# Designing a minibinder against purine nucleoside phosphorylase

An aspartate sits in a loop just ahead of a helix on the target, purine nucleoside phosphorylase, placing a negative charge beside a stretch of hydrophobic side chains. A 71-residue minibinder is modelled against this site, with its first helix and the preceding loop facing the target. Every structure and outcome here is a computer prediction, and none has been tested in an experiment.

Target sequence: MFGLSATWQSIQGVGTLSTTRDGGVSKPPFDSLNLGLHVGDNSQDVLNNRARVNAHFPKPAIWLNQVHSADVITVDERFDPNQTLTADALYTQLRNQPLAIMTADCLPILLSSSDGQEVAAIHAGWRGLEQGVINNTLACFKNAPSNIHAWLGPAIGANQFQVGQEVVELFTANNPLMHSAFKAQNNEKYLADIYLIATILLNQQGVINISGGEHCTVSQANLFFSYRRDGQTGRMASLIWRK

Starting binder: VIVDLDRFADSSDDERLFRYFFALYPIIAKQLPEEERGKIRFRFKGKIYTFEEMLKLRGMTEQEYKDKFGI

Here is the predicted structure of the unmutated complex.
């Protein structure tokens, strides 16, 4: 098996893929399926790895220059694949057009309408979550939030994601339910549960159909790249497309 | 509506599962008509529970819940 897939029982005509670190040509510290061009790996190895991923699709995936923003790009018929795309989420209604999000600890979120006609992918670090990347991406959908399904891909787990008090204050200042997503440690540090943060935000927007969130990229080193664990390392990708 | 608490936590970490229960119930209940709130269910350690049953598992009465959360 090449990677993980979303476990959506009732959605027809939507494909998903969330890669692991295995199945590529990259050498340590990027061994082996690194998909990130800007992490210091050999560029030809990354292009070979991306070609392996693209072999699953009729069209090449769309990749972003991710900057931890709340910006969303809509991919429609006028989309120019040769331009640099700076954003942290993608949305499309096009068939056969994979959308890709790269991560090494940040949360990938895949979204599909129940009828399979609208798909999106989100790169959700804590900054993007706080700035409203979920809200902005959901705003692209024509379907009501109750008809949107979310899959939370592999991210840094609640037992590993140390943050400072300033992060806690940002999330809890106007949303007291967010206190549940943080557990105090020593020295004014906290453990953050990025899966619960995203779940709260999705639920508050009316998205109830949420799956995934059982992995920790830090703890599962045999499966995932992790920046928090290793520093210089590769990137996984999470992809979604309409068939 | 089934809220799957098992997807987020190590099954040995009851405290985390209860944090999810307390955080998510008021959000989901507010999203539903009042007559539908009694149909909310929770998957907790492989079994399906009502809201009242979840409170009982925690050792909390409905009055203690209302006093603490105002709902």
């Amino acid at each position: 098996m090449f990677g993980l897939s979303a476990t959506w029982q009732s959605i027809q005509g939507v494909g998903t893929l969330s890669t692991t670190r295995d199945g590529g040509v990259s050498k340590p510290p990027f061994d082996s399926l690194n998909l990130g061009l800007h992490v210091g790996d050999n560029s030809q190895d990354v292009l070979n790895n991306r070609a392996r991923v693209n072999a699953h699709f009729p069209k090449p995936a769309i990749w972003l220059n991710q900057v931890h923003s709340a910006d969303v790009i809509t991919v429609d018929e006028r989309f120019d694949p040769n331009q640099t795309l700076t954003a942290d989420a993608l949305y499309t209604q096009l068939r056969n057009q994979p959308l890709a999000i790269m991560t090494a600890d940040c949360l990938p979120i895949l979204l599909s309408s129940s009828d399979g006609q609208e798909v999106a992918a989100i790169h959700a670090g804590w900054r993007g979550l706080e700035q409203g990347v979920i809200n902005n991406t959901l705003a692209c959908f024509k379907n009501a939030p109750s008809n949107i399904h979310a899959w939370l891909g592999p991210a840094i787990g609640a037992n590993q994601f140390q943050v400072g008090q300033e992060v806690v204050e940002l999330f809890t200042a106007n949303n007291p339910l967010m206190h549940s997503a943080f557990k105090a440690q020593n020295n004014e540090k906290y453990l953050a549960d990025i899966y619960l943060i995203a779940t709260i935000l999705l639920n508050q927007q009316g998205v109830i159909n949420i799956s995934g969130g059982e992995h920790c990229t830090v703890s599962q080193a045999n499966l995932f790249f992790s920046y928090r664990r290793d520093g210089q390392t590769g990137r996984m990708a999470s992809l979604i497309w309409r068939k | 509506v089934i809220v799957d608490l098992d997807r987020f936590a190590d099954s040995s970490d009851d405290e985390r599962l209860f944090r999810y229960f307390f955080a998510l119930y008021p959000i989901i209940a507010k999203q539903l008509p009042e007559e539908e709130r009694g149909k909310i269910r929770f998957r907790f350690k492989g079994k399906i529970y009502t809201f009242e049953e979840m409170l009982k598992l925690r050792g909390m009465t409905e009055q203690e819940y209302k006093d603490k959360f105002g709902i």

The aspartate is Asp193, and the adjoining target helix carries Tyr195, Leu196, Thr199, Ile200, Asn203 and Gln204. Below, residues numbered up to 71 belong to the binder and higher numbers to the target. Each candidate is made from the best design so far and compared with it.

1. What happens when p.Phe8Ile, p.Arg16Leu and p.Leu24Phe are made together? The binder's loop residue Phe8 rests on the target's Thr199, while in the first helix Arg16 forms a salt bridge with Asp193 and Leu24 lies against Thr199 and Ile200. The candidate ranks worse, and the starting design stays. The model cannot place the binder with confidence, so no new contacts can be read. Losing a charge pair while reshaping hydrophobic contacts may be too disruptive, but no single swap can be blamed.

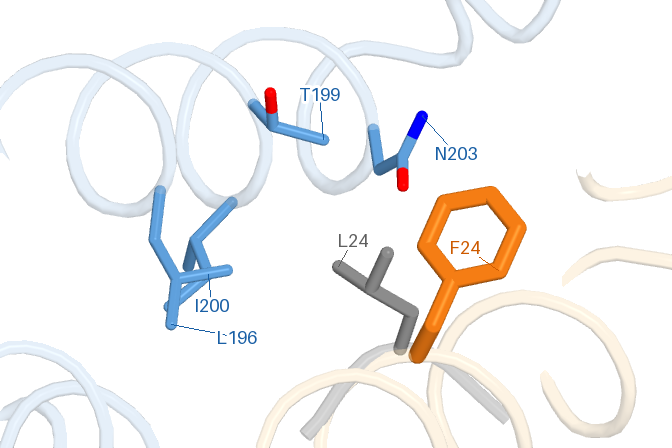
Close-up of p.Leu24Phe laid onto the earlier design's pose near Leu196, Thr199, Ile200 and Asn203, with the old side chain gray, the new one orange and target residues blue. Dashes in these pictures mark polar contacts in a single prediction; the description keeps to bonds found in a majority of the models.

2. How does the first helix respond to p.Arg19Asn, p.Tyr20Lys and p.Leu24Ser? Arg19 only grazes the target's Ser180, Tyr20 hydrogen-bonds to Asp193 and packs against it and Leu196, and Leu24 covers Thr199 and Ile200. The combination is predicted to impair binding and is dropped. No reliable pose emerges. Serine would leave much of Leu24's hydrophobic patch uncovered, although the other swaps could matter as much.

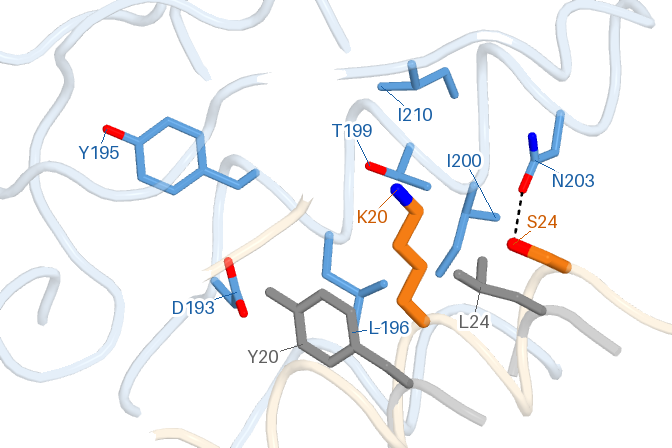
Close-up of p.Tyr20Lys and p.Leu24Ser with target residues including Asp193, Leu196, Thr199 and Ile200.

3. What does p.Arg19Leu do alone? The arginine, on the first helix, makes just that glancing contact with Ser180. This candidate scores below the starting design, which is kept. Its placement on the target is uncertain, a result that so faint a contact does not explain. The arginine's charge or polarity may contribute something that leucine cannot.

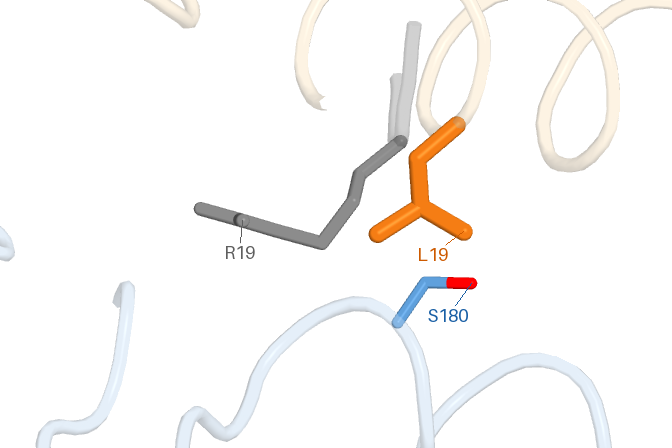
Close-up of p.Arg19Leu beside the target's Ser180.

4. What is the effect of p.Ala23Val, a turn further along the helix? The small alanine is only just in reach of the target's Leu177, Ser180 and Ile200. The ranking is essentially unchanged, and the swap is not adopted. Valine packs against Ser180 and Ile200, while Arg19 settles on Ser180, Ile28 on Ile208 and Gln31 on Gly206. The added packing may be offset by valine's lower preference for helices.

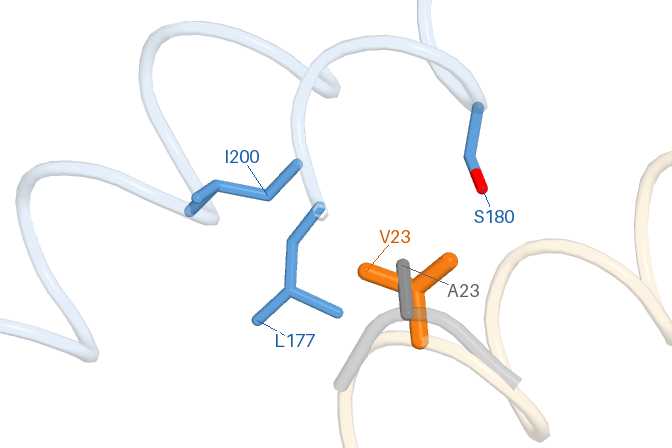
Close-up of p.Ala23Val with Leu177, Ser180 and Ile200 of the target.

5. How does p.Ile28Leu, which rearranges the same atoms, compare? Ile28 lies late in the first helix, against the target's Asn203. The modelled interaction gets stronger, making this the best design so far. Leu28 only brushes Asn203 and Ile208, and Arg19 now packs on Ser180. These contacts hardly account for the gain. Leucine branches further from the backbone than isoleucine and may simply sit more comfortably in the helix.

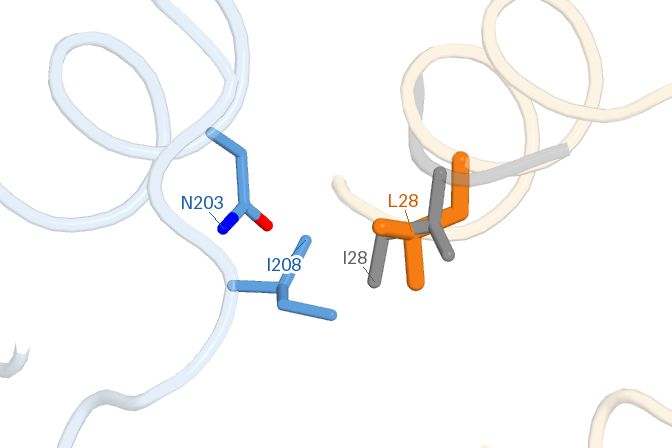
Close-up of p.Ile28Leu with the target's Asn203 and Ile208.

6. What follows from p.Tyr20Arg in the middle of that helix? Tyr20 packs against the target's Asp193 and Leu196, hydrogen-bonding to the former and to the backbone of the latter. The result is a predicted gain, and the swap is carried forward. Arg20 forms a salt bridge with Asp193 and still lies on Leu196, while Arg16 gives up its own bridge to the aspartate. In the binder's loop, Arg7 adds packing on Gly212, and Phe8 on Leu196 and Thr199. Arginine probably suits this spot because its charged tip meets the acid while its long stem covers the leucine. The earlier lysine came with other swaps, so it is no clean comparison.

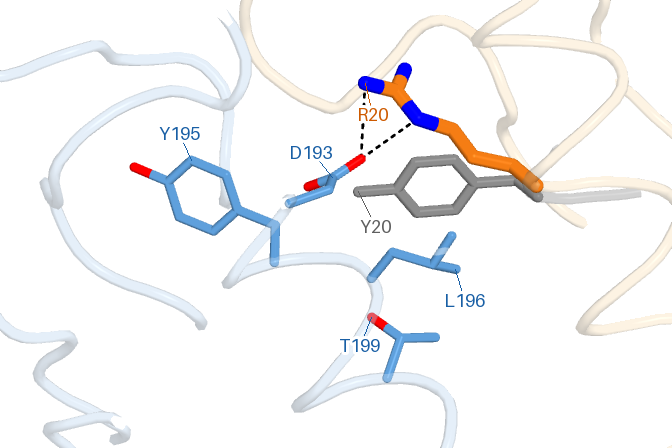
Close-up of p.Tyr20Arg with Asp193, Tyr195, Leu196 and Thr199 of the target.

7. What comes of shortening an acidic side chain with p.Glu15Asp? Glu15, near the start of the first helix, forms a salt bridge with the target's Lys183. The candidate ranks better and becomes the best design so far. Asp15 keeps the bridge, Arg7 gains contact with Glu214, and Arg16 no longer sits close to the like charge of Lys183. The shorter acid may hold the lysine in a position with less repulsion.

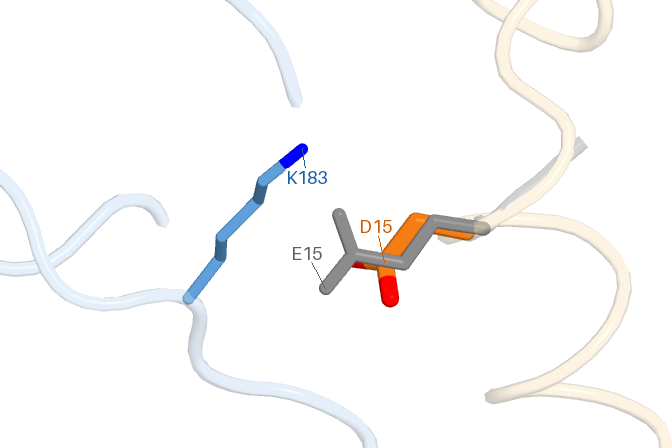
Close-up of p.Glu15Asp and the target's Lys183.

8. How does the binder's loop take to p.Ala9Pro? Ala9 rests on the target's His215 and makes a backbone-to-backbone hydrogen bond with Gly213. The modelled interaction gets weaker, so alanine stays. Pro9 packs on Tyr195, Glu214 and His215, and Asp10 gains a hydrogen bond to Asn159. However, the Gly213 bond disappears, as do the contacts of Arg7 with Glu214 and Phe8 with Thr199. Proline has no backbone NH to donate, and in this setting its extra packing apparently does not cover the losses.

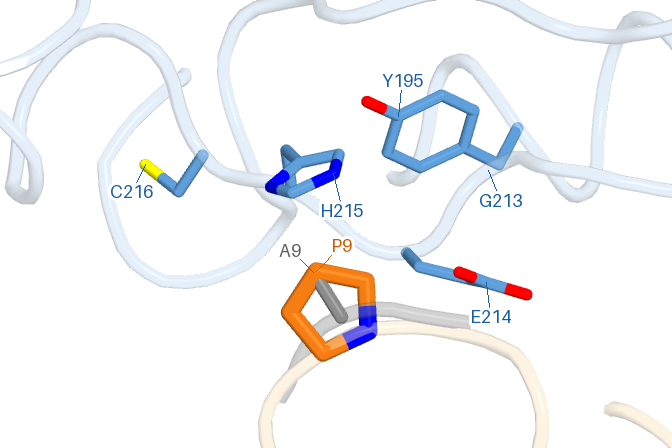
Close-up of p.Ala9Pro with Tyr195 and the target loop from Gly213 to Cys216.

9. What if p.Ala9Pro is joined by p.Arg16Leu and p.Gln31Ala? Ala9 contacts Gly213 and His215 as before. In the first helix, Arg16 lies on the target's Ala158 and hydrogen-bonds to its backbone and to Asn159, while Gln31 bonds to the backbone of Asn203. The candidate scores far below the best design so far and is discarded. Pro9 reaches Tyr195 and Glu214 through Cys216, Leu16 keeps only the Ala158 packing, and Ala31 has no stable contact. Phe8 leaves Thr199, and Asp10 loses its bonds to the backbone of Ala158 and Asn159. Removing polar anchors at both ends of the helix may explain why this fares worse than proline alone.

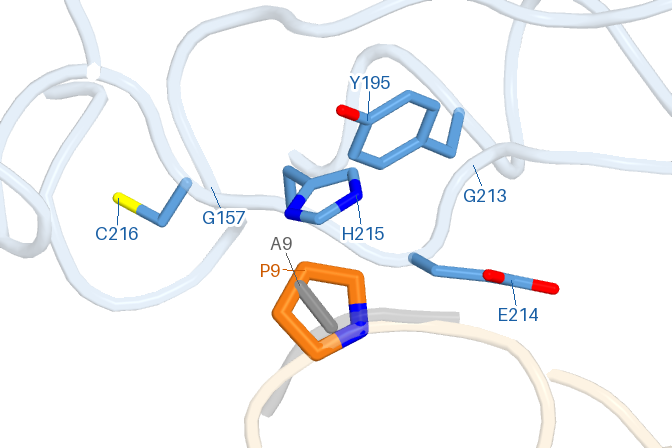
Close-up of p.Ala9Pro with target residues including Gly157, Tyr195, Glu214, His215 and Cys216.

10. Where do p.Arg7Ile, p.Arg20Met and p.Pro26Lys lead? The loop residue Arg7 lies along the target's Ile210, Ser211, Gly212 and Glu214, bonding to the Gly212 backbone. In the helix, Arg20 pairs with Asp193 and covers Leu196, and Pro26 touches Leu177. A large predicted loss rules the candidate out. The model finds no convincing placement. Neither isoleucine nor methionine can replace an arginine's polar bonds, and lysine brings a charge toward a hydrophobic residue, so any of the swaps could contribute.

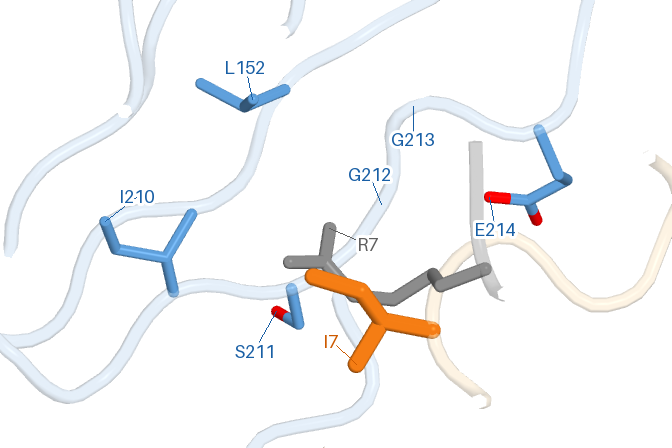
Close-up of p.Arg7Ile with Leu152 and the target stretch from Ile210 to Glu214.

11. What does an aromatic ring do in the loop, with p.Arg7Phe alone? Arg7 again starts out stretched over the target's Ile210 to Gly212 and Glu214, with its bond to the Gly212 backbone. The swap is predicted to impair binding severely, and arginine is retained. Phe7 packs on Tyr195 and Thr199 instead. Phe8 loses Leu196, Asp15 its bridge to Lys183, and Arg16 its bond to the Ala158 backbone. The arginine seems to hold the loop in register through polar contact that a hydrophobic side chain cannot supply.

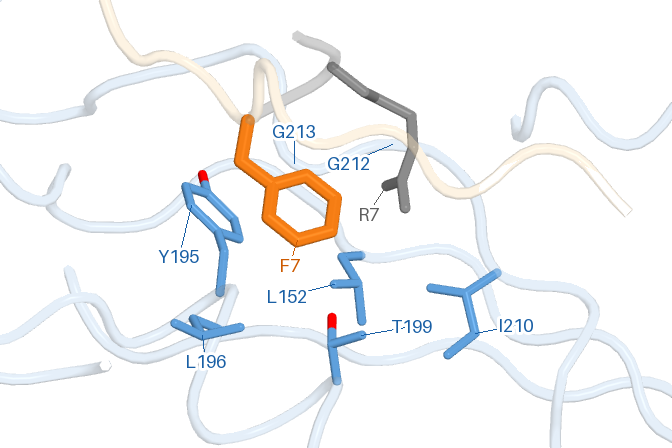
Close-up of p.Arg7Phe with target residues including Tyr195, Thr199, Ile210 and Gly212.

12. How does p.Ala9Pro fare alongside p.Pro26Ala and p.Ile27Val? Ala9 has its Gly213 and His215 contacts. In the first helix, Pro26 touches the target's Leu177, and Ile27 packs on Leu177, Ile200, Asn203 and Gln204. This candidate ranks better, and all three swaps are carried forward. Pro9 lies against Tyr195 and Glu214 through Cys216, Ala26 keeps Leu177, and Val27 keeps its predecessor's partners except Ile200. Phe8 gains Gly213, Asp10 bonds to Asn159, and Arg16 bonds to the Leu191 backbone. Packing is lost between Phe8 and Thr199, Ala23 and Leu196, and Leu24 and Ile200. Since Pro9 alone was a predicted loss, the helix swaps appear to tip the balance, perhaps by letting the helix and loop settle together.

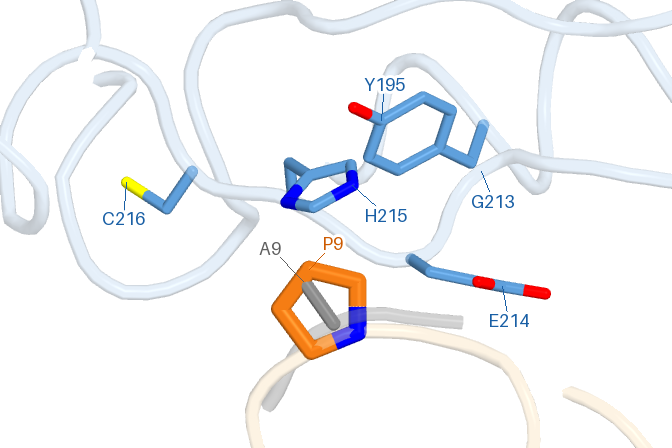
Close-up of p.Ala9Pro facing the target's Tyr195 and Gly213 to Cys216.

13. What results from p.Phe8Met, p.Pro9Phe and p.Arg16Asp? In the loop, Phe8 packs on the target's Tyr195 and Gly213, and Pro9 on Tyr195 and Glu214 through Cys216. The helix residue Arg16 lies against Ala158 and Lys183 and bonds to the backbones of Ala158 and Leu191. The modelled interaction gets much weaker, and the swaps are set aside. No trustworthy pose is obtained. Phenylalanine may be too bulky for position 9, and Asp16 could be repelled by Asp193, but these effects cannot be separated.

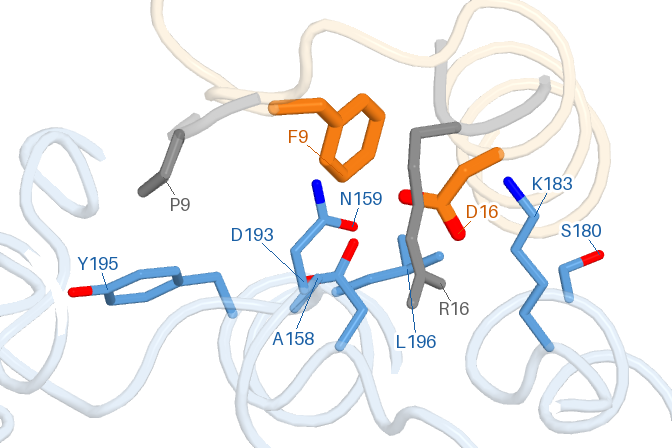
Close-up of p.Arg16Asp and p.Pro9Phe laid onto the earlier design's pose, with target residues including Ala158, Lys183, Asp193 and Tyr195.

14. What does p.Val27Pro do within the first helix? Val27 sits against the target's Leu177, Asn203 and Gln204. The candidate ranks far worse, so valine remains. Pro27 keeps Leu177 and Asn203 but not Gln204. Ala26 comes off Leu177 and Gln31 loses its bond to the Gln204 backbone, although Ala23 gains Leu196 and Gln31 gains Gly206. Proline cannot donate a helical hydrogen bond and probably distorts this stretch.

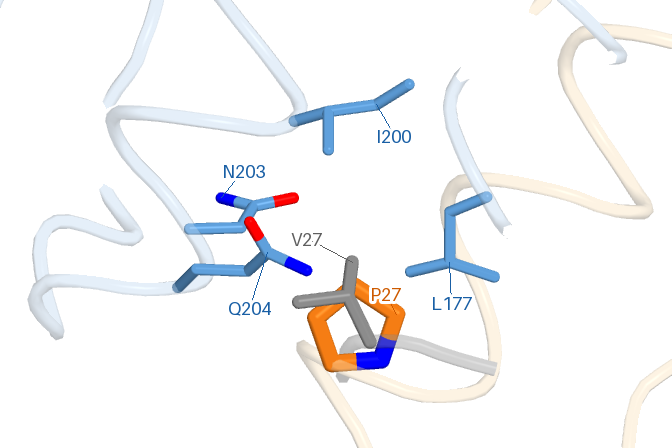
Close-up of p.Val27Pro with Leu177, Ile200, Asn203 and Gln204 of the target.

15. How do p.Arg16Leu, p.Leu17Asn and p.Phe69Tyr act together? Arg16 contacts the target's Ala158, Lys183 and Leu191, while its helix neighbour Leu17 has no lasting target contact. Phe69, in the fourth helix, skims Leu177 and Ser180. The set is predicted to improve binding and gives a new best design so far. Leu16 packs on Ala158, Asn17 stays clear of the target, and Tyr69 skims the same residues. Asp13 takes over hydrogen bonding to Asn159 from Asp10, and Phe8 leaves Gly213. The contacts offer no clear explanation. Leu16 also appeared in two losing candidates, so its value may depend on the accompanying swaps.

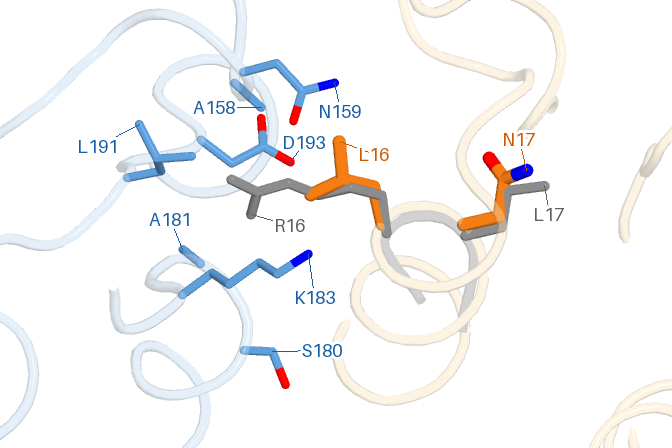
Close-up of p.Arg16Leu and p.Leu17Asn with target residues including Ala158, Asn159, Lys183 and Asp193.

16. What is the outcome of p.Pro9Trp, p.Asp10Asn and p.Leu28Met? In the loop, Pro9 packs on the target's Tyr195 and Glu214 through Cys216, and Asp10 bonds to the Ala158 backbone. In the helix, Leu28 rests on Asn203 and Ile208. The candidate scores far below the best design so far and is not kept. The binder shifts, leaving none of the new residues in steady contact. Val1 also loses Ile208, Phe8 loses Tyr195, and Asp13 loses Asn159. Tryptophan's bulk is a plausible cause, though it is not tested alone.

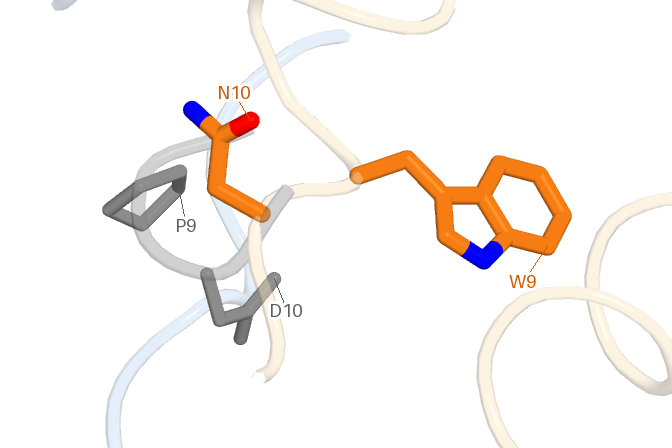
Close-up of p.Pro9Trp and p.Asp10Asn, with the earlier binder laid onto the new pose.

Candidate 15 is the best overall, ranking far better than the start with a confidently predicted interface. It carries p.Ala9Pro, p.Glu15Asp, p.Arg16Leu, p.Leu17Asn, p.Tyr20Arg, p.Pro26Ala, p.Ile27Val, p.Ile28Leu and p.Phe69Tyr.

Final binder: VIVDLDRFPDSSDDDLNFRRFFALYAVLAKQLPEEERGKIRFRFKGKIYTFEEMLKLRGMTEQEYKDKYGI

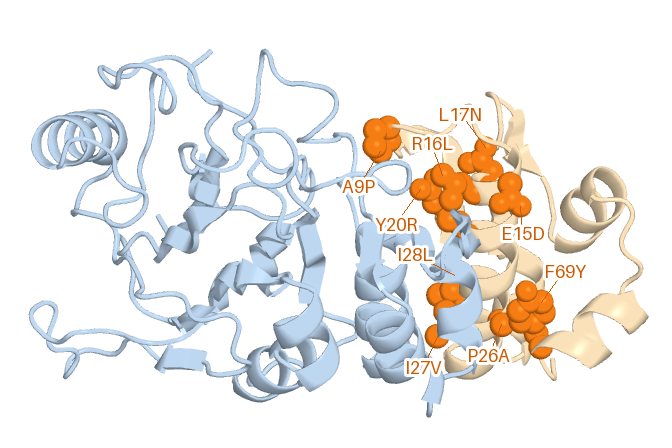
The whole final complex, with the target pale blue, the binder pale orange and the side chains that differ from the start shown as orange spheres.

For this target, the predictions favor well-placed charges around a hydrophobic helix face. The clearest preferences are binder Arg20 for the target's Asp193 and Leu196, Asp15 for Lys183, Arg7 along Ser211 and Gly212, and arginine over leucine at position 19 near Ser180. Small to medium hydrophobic side chains at 23, 24 and 26 to 28 cover Leu177, Leu196, Thr199, Ile200, Asn203 and Ile208, with Gln31 bonding to the Gln204 backbone. In the loop, Phe8 and a compact residue at 9 meet Tyr195, while Asp10 and Asp13 bond to Ala158 and Asn159. Pro9 and Leu16 are favored only in certain combinations. The predictions argue against hydrophobic replacements for Arg7, against proline at 27 and, less certainly, against large aromatic residues at 9.